Designing a nanobody against a Magasanikbacteria RNA-binding protein

A tyrosine near the end of the chain marks this site on an RNA-binding protein from Candidatus Magasanikbacteria. It sits on a strand, with arginines and a helix nearby. The structures and binding effects described here are all computed, and none is measured.

Target sequence, possibly one domain of the protein: MPLSFLGDTLKNRIAAQTPLKKQLQASRIVECAKELLLEMFGKEQERNIAALFLKNRTLTISCANSAVAQEVRLRQQEIVNGVNAKIGKNEVDRIRYLL

Starting nanobody: EVQLVESGGGLVQAGDSLRLSCTASGRTSSIDRTAWFRQAPGKEREFVSVIFWDDGIIDYADSVRGRFSISADSAKNTVYLQMNSLKPEDTAVYYCAVGLKDEPPLGLFTSDYSHWGQGTQVTVSS

The predicted pose of the binder on its target:
């Protein structure tokens, strides 16, 4: 099932449950995560790893395959720390990785 | 604590469908996610599907995407795996697993899960 189906479902849930201010803050954090992932994994992995959204202090990251997911899993604390450093606040506690 | 019981396994022919159930009991309010894994003879246990209870996110391994579907009935503390268009390659012991809200990390690997059922055998003949 394509990631676009999953993304559409998540957008609908976020819009129904989250005040606009929280959505904008989460969107900013996701942009910081995208920048961090590019720095950590490089341009050649850009289409293989994507930050999708933040909810309940959990950053969801899509991975193209299980090998990529394993790399993300192994570096998960580095990702959490790096995103929080880019934001300047402790906003992310953990990651969730999806295929 | 949390106990898991799988059911629904059996012997079927290629092309058939089968529905597995995983019923949780005990401290079920602490469950963050429920996953299905499978282990074929001589192979490592591999991820099949997961559902996250708080936001309903669902994920699948590529090998089953489009053929299997995971669903949940929270009133019965039960997660289902509907397996359609079964192939001999789907033959395995199927395990359900749960991850708790206070446990990191979230994901696709056996070490991400602390509680497991005993497994149910699925055999697909050609």
């Amino acid at each position: 099932m394509p990631l676009s189906f999953l993304g559409d479902t998540l957008k609908n849930r976020i819009a129904a449950q989250t005040p606009l201010k929280k959505q904008l803050q989460a969107s900013r954090i996701v942009e910081c995560a995208k920048e961090l992932l590019l720095e950590m994994f490089g341009k050649e992995q850009e289409r293989n790893i994507a930050a999708l959204f933040l909810k309940n202090r959990t950053l969801t990251i899509s991975c193209a395959n299980s090998a990529v997911a394993q790399e993300v899993r192994l570096r998960q604390q580095e990702i959490v720390n790096g995103v929080n450093a880019k934001i300047g606040k402790n906003e992310v506690d953990r990651i969730r990785y999806l295929l | 604590e949390v106990q898991l019981v799988e059911s629904g396994g059996g012997l079927v022919q290629a092309g058939d469908s089968l529905r597995l159930s995983c019923t949780a009991s005990g401290r079920t309010s602490s469950i963050d996610r429920t996953a299905w894994f499978r282990q074929a003879p001589g192979k490592e246990r591999e991820f099949v599907s997961v559902i996250f209870w708080d936001d309903g996110i669902i994920d699948y391994a590529d090998s089953v995407r489009g053929r299997f579907s995971i669903s949940a009935d929270s009133a019965k503390n039960t997660v289902y795996l509907q397996m359609n268009s079964l192939k001999p390659e789907d033959t395995a012991v199927y395990y359900c697993a749960v991850g708790l809200k206070d446990e990191p990390p979230l994901g696709l690997f056996t070490s991400d899960y602390s509680h497991w059922g005993q497994g149910t055998q699925v055999t697909v003949s050609s």

Numbering is sequential along each chain, with no antibody scheme applied. The binder's CDR2 loop meets the target around Arg96 and Leu98, while CDR3 meets target Tyr97 and the helix bearing Arg73. Every swap is made in the binder, and each variant is built on and compared with the best design so far, called the template.

1. What is the expected effect of p.Ser111Gly in CDR3? Result: binding likely improves, and this variant becomes the template. Binder Ser111 hydrogen-bonds to target Arg73, whereas glycine only grazes it. Losing a bond does not explain a gain, but glycine's backbone freedom may let the loop settle more comfortably.

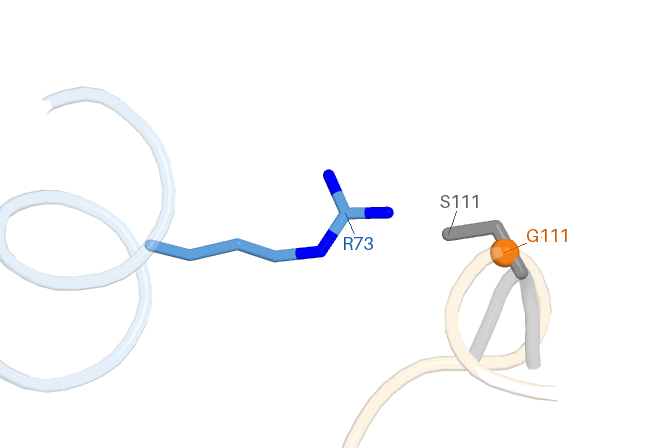
The p.Ser111Gly swap beside target Arg73, with the old side chain gray, the new one orange and target residues blue. These views use one predicted model apiece and draw its polar contacts as dashes; only those that persist from model to model count as bonds in the text.

2. Does p.Ile57Arg in CDR2 sacrifice binding strength? Result: yes, predicted strength falls sharply. Binder Ile57 rests against target Phe53, Arg96 and Leu98, but the variant cannot be placed reliably. Arginine probably fits this largely greasy patch poorly, and it brings a positive charge close to Arg96.

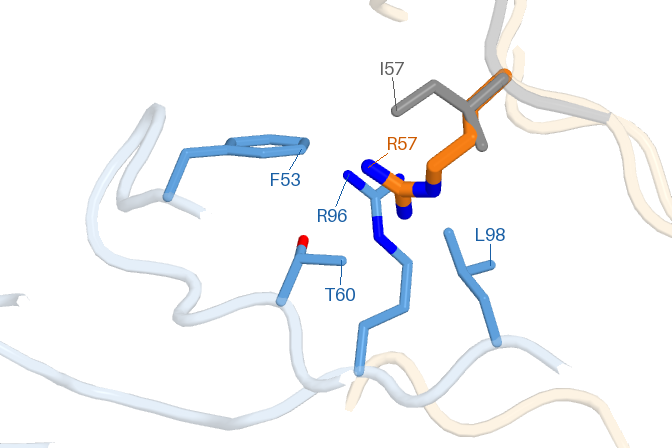
The p.Ile57Arg variant laid onto the template's pose, with target Phe53, Thr60, Arg96 and Leu98.

3. Are p.Asp32Gln in CDR1, with p.Gly107Thr and p.Leu108Glu in CDR3, likely to make the binder stickier? Result: no, likely far less sticky. In the template, Asp32 forms a salt bridge with target Arg94, Gly107 brushes target Tyr97, and Leu108 lies against target Tyr97 and Leu99. No dependable pose emerges. The lost charge pair, a stiffer loop or an acid on a nonpolar surface could each contribute.

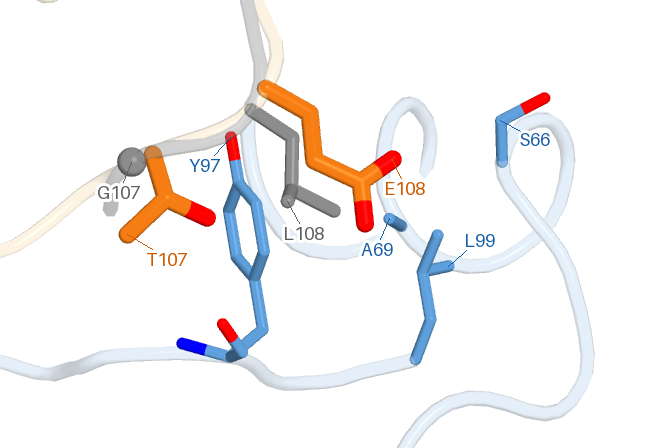
The p.Leu108Glu and p.Gly107Thr swaps overlaid on the template's pose, with target Ser66, Ala69, Tyr97 and Leu99.

4. How should p.Ile57Glu, p.Leu106Met and p.Phe109Asp together affect binding? Result: it is likely much impaired. Besides Ile57, this changes two nonpolar CDR3 residues: Leu106, against target Gln76, Ile95 and Tyr97, and Phe109, against target Ala69, Gln70, Arg73 and Tyr97. The variant's placement is uncertain. Burying acids is usually costly, though no single swap can be blamed here.

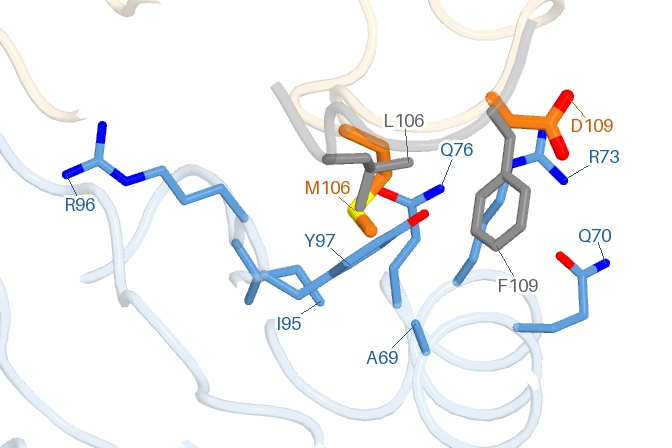
The p.Leu106Met and p.Phe109Asp swaps, with target Ala69, Gln70, Arg73, Gln76, Ile95, Arg96 and Tyr97.

5. Does p.Asp59Glu in CDR2 cost binding strength? Result: yes, a large loss is predicted. Both acids touch target Leu98 and Leu99 and hydrogen-bond to the backbone of Leu99, so the contacts do not explain the drop. The longer side chain may have to strain to make the same bond.

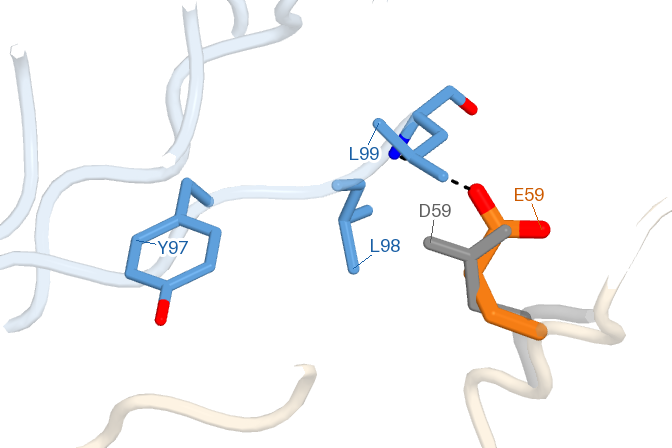
The p.Asp59Glu swap, with target Tyr97, Leu98 and Leu99.

6. Is p.Asp59Val likely to give a stickier binder? Result: no, likely a much less sticky one. Valine might seem suited to the two target leucines, but its side chain cannot make aspartate's hydrogen bond. That loss may be why no convincing pose is found.

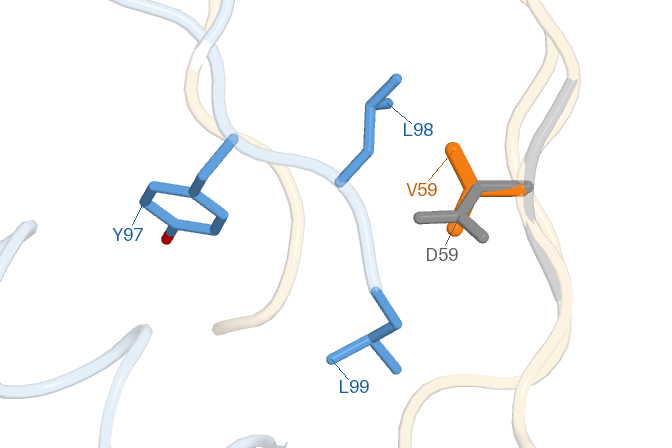
The p.Asp59Val variant laid onto the template's pose, with target Tyr97, Leu98 and Leu99.

7. What does p.Leu108Phe do to expected binding? Result: it is likely comparable, and the swap is not kept. The ring retains leucine's contacts with target Tyr97 and Leu99 and adds Ala69 and Leu98, while binder Phe52 also reaches target Leu98. There seems to be room for a larger hydrophobic group, but more contact brings no clear gain.

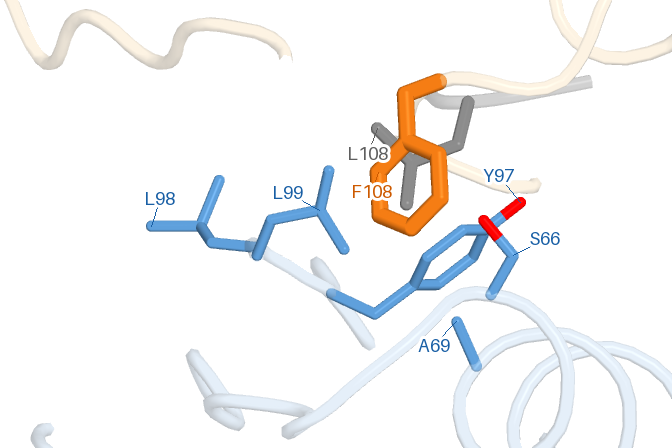
The p.Leu108Phe swap, with target Ser66, Ala69, Tyr97, Leu98 and Leu99.

8. Do p.Asp55Tyr, p.Gly111Tyr and p.Asp112Phe give up binding strength? Result: yes, a great deal in the prediction. In CDR2, Asp55 touches target Lys55 and pairs with target Arg96. In CDR3, Asp112 pairs with target Arg73 and hydrogen-bonds to target Tyr97, next to the tiny Gly111. With three rings in their place, the pose is unresolved. Lost salt bridges and crowding are both plausible causes.

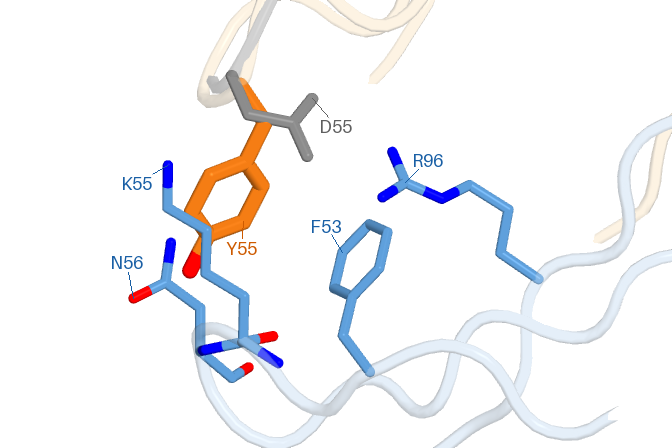
The p.Asp55Tyr swap overlaid on the template's pose, with target Phe53, Lys55, Asn56 and Arg96.

9. Would p.Asp59Leu make the binder stickier? Result: no, it is expected to be far less sticky. Leucine branches like aspartate but offers no polar group to the backbone of target Leu99. As with valine, the binder has no reliable placement, suggesting that nonpolar contact cannot replace that bond.

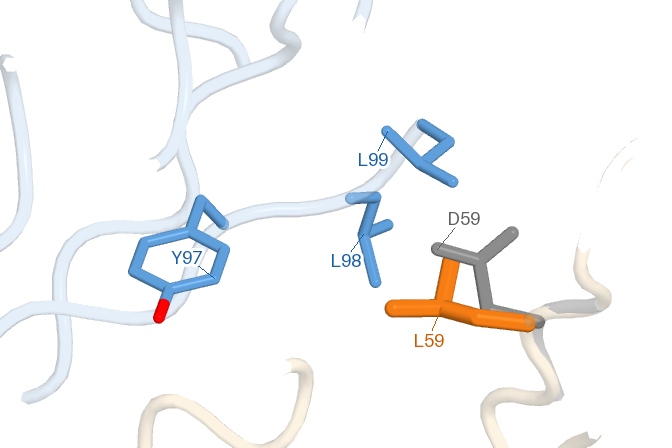
The p.Asp59Leu variant laid onto the template's pose, with target Tyr97, Leu98 and Leu99.

10. What outcome is expected from p.Asp55Thr? Result: binding is likely severely impaired. Threonine is small and polar, but it cannot reproduce the salt bridge to target Arg96, and the pose becomes uncertain. This lone swap suggests that negative charge matters between the target's Lys55 and Arg96.

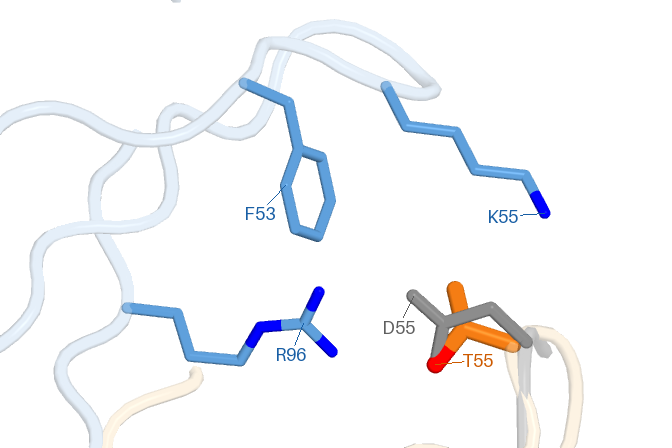
The p.Asp55Thr variant laid onto the template's pose, with target Phe53, Lys55 and Arg96.

11. Does p.Phe109Asn sacrifice strength? Result: yes, predicted binding is much weaker. The binder's ring spans the target helix, at Ala69, Gln70 and Arg73, and the target strand, at Tyr97. A small polar amide probably cannot fill that space, and the variant yields no trustworthy pose.

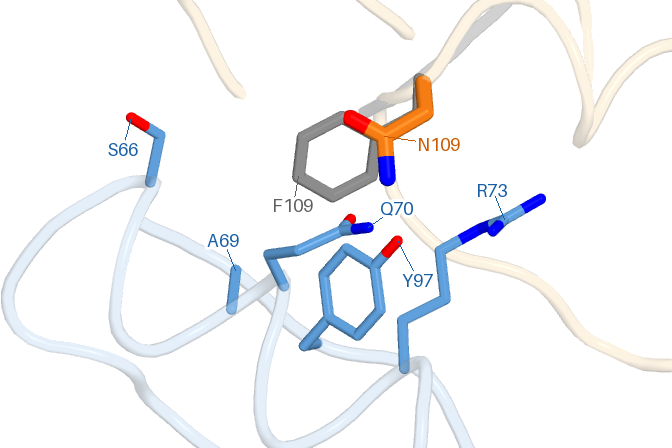
The p.Phe109Asn variant laid onto the template's pose, with target Ser66, Ala69, Gln70, Arg73 and Tyr97.

12. Are p.Asp59Asn, p.Gly107Phe and p.Asp112Glu likely to add stickiness? Result: no, they likely remove much of it. They neutralize the acid beside target Leu99, add bulk near target Tyr97 and lengthen the acid paired with target Arg73. The variant cannot be positioned with confidence, and the three effects cannot be separated.

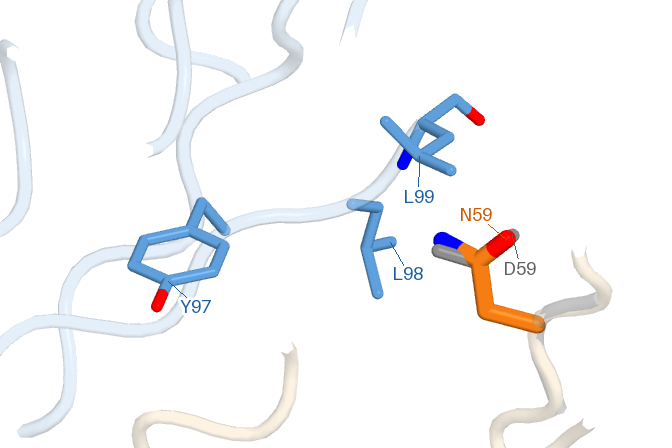
The p.Asp59Asn swap overlaid on the template's pose, with target Tyr97, Leu98 and Leu99.

13. How is p.Ile57Tyr expected to compare? Result: binding is likely far poorer. Tyrosine could in principle stack on target Phe53 or Arg96, yet no secure pose replaces isoleucine's snug contact. Since arginine also fares badly, this spot may require a compact nonpolar side chain.

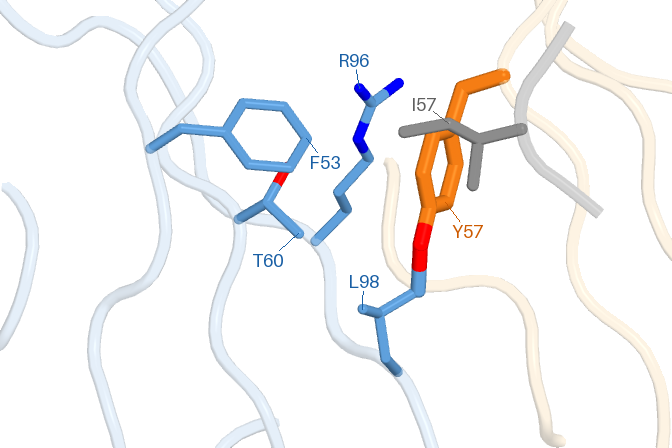
The p.Ile57Tyr swap, with target Phe53, Thr60, Arg96 and Leu98.

14. Is strength lost with p.Phe52Ser, p.Ile57Ala and p.Gly111Asp? Result: yes, the computed loss is large. The first two shrink CDR2 side chains that cover target Arg96, and the third puts an acid near target Arg73. The binding geometry is left in doubt. Reduced packing is a reasonable suspect, but the new acid may share the blame.

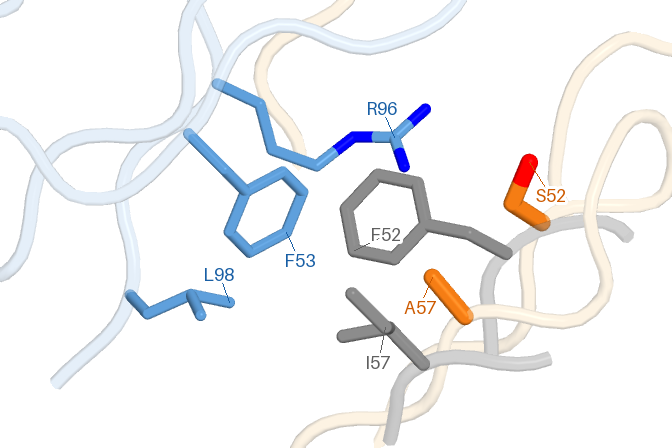
The p.Ile57Ala and p.Phe52Ser swaps, with target Phe53, Arg96 and Leu98.

15. Is p.Gly111His likely to make the binder stickier? Result: no, likely less sticky. Histidine, like glycine, only skims target Arg73, and binder Phe52 gains contact with target Leu98. These contacts do not account for the decline. With glycine also ahead of serine, loop flexibility may matter most here.

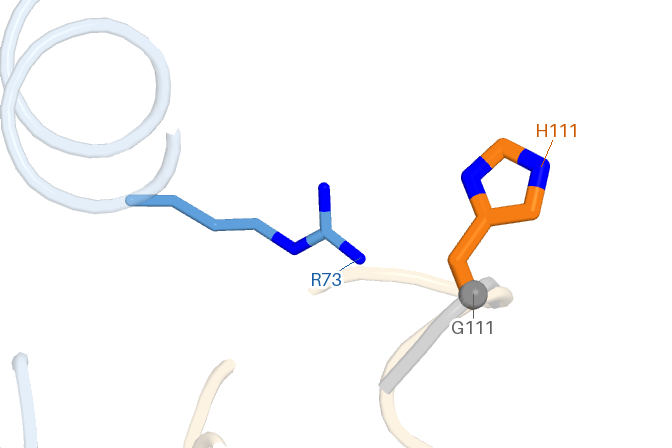
The p.Gly111His swap beside target Arg73.

16. What is the expected effect of p.Phe109Leu? Result: binding is likely greatly impaired. Leucine keeps the ring's target partners and adds Ser66. Binder Phe52 and Leu108 also reach target Leu98, and the backbone of binder Gly111 hydrogen-bonds to target Arg73. The contacts thus give no reason for the loss. Taken with asparagine, it suggests that a broad aromatic face is what suits this spot.

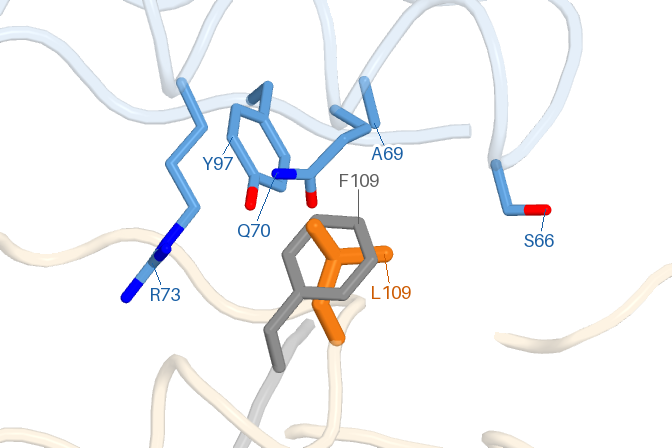
The p.Phe109Leu swap, with target Ser66, Ala69, Gln70, Arg73 and Tyr97.

17. Do p.Asp54Tyr in CDR2, with p.Pro105Tyr and p.Leu108Phe in CDR3, sacrifice strength? Result: no, predicted strength improves, and all three are kept. Binder Tyr54 leans on target Asn56, where aspartate makes a hydrogen bond. Binder Tyr105 lies against target Arg73, whereas proline touches Arg94 and Arg96. Binder Phe108 extends leucine's coverage to target Ser66, Ala69 and Leu98.

Elsewhere, the backbones of binder Glu103 and Pro104 gain hydrogen bonds to target Arg94 and Gln76, respectively. Binder Phe109 reaches target Ser66, while binder Ile57 loses target Leu98. CDR3 appears to resettle, but no single swap earns the credit, and p.Leu108Phe alone makes little difference.

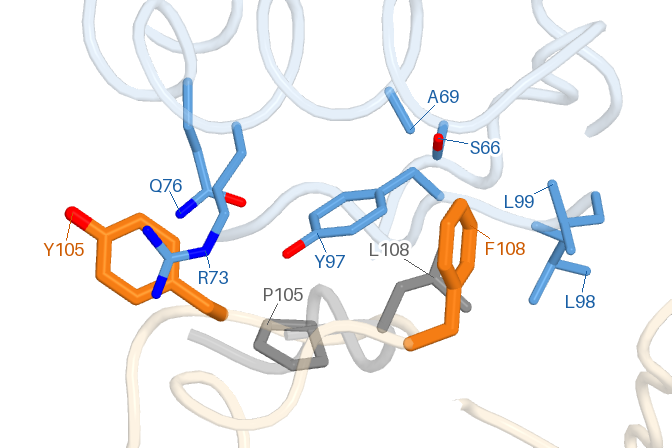
The p.Leu108Phe and p.Pro105Tyr swaps, with target Ser66, Ala69, Arg73, Gln76, Tyr97, Leu98 and Leu99.

The best design carries p.Asp54Tyr, p.Pro105Tyr, p.Leu108Phe and p.Ser111Gly. It is predicted to bind far better than the starting nanobody, with a confidently modelled interface.

Final sequence: EVQLVESGGGLVQAGDSLRLSCTASGRTSSIDRTAWFRQAPGKEREFVSVIFWYDGIIDYADSVRGRFSISADSAKNTVYLQMNSLKPEDTAVYYCAVGLKDEPYLGFFTGDYSHWGQGTQVTVSS

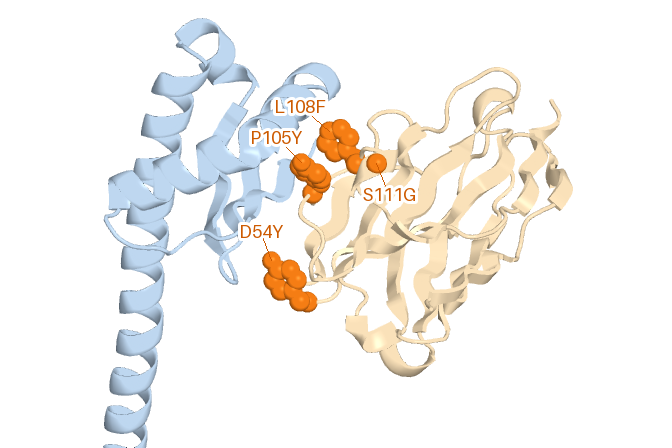
The whole final complex, with the target pale blue, the binder pale orange and side chains that differ from the start as orange spheres.

What does this target want? The predictions favor a binder that covers the target's stretch from Arg94 to Leu99 and the helix beside it. Single swaps support an aromatic phenylalanine at binder position 109, between target Arg73 and Tyr97, and a compact isoleucine at 57, against target Phe53 and Arg96. They also support aspartate at 55, paired with target Arg96, aspartate at 59, bonded to the backbone of target Leu99, and glycine at 111. Position 108 accepts leucine or phenylalanine.

Binder Phe52, Leu106 and Asp112 also carry the modelled interface, the last through a salt bridge to target Arg73, but they are changed only in combinations. Tyrosines at 54 and 105 are likewise supported only as a group with Phe108. The predictions argue against long or bulky residues at 57, smaller ones at 109, losing the charge at 55, and making 59 longer or nonpolar. They also warn against judging a swap by its added contacts alone.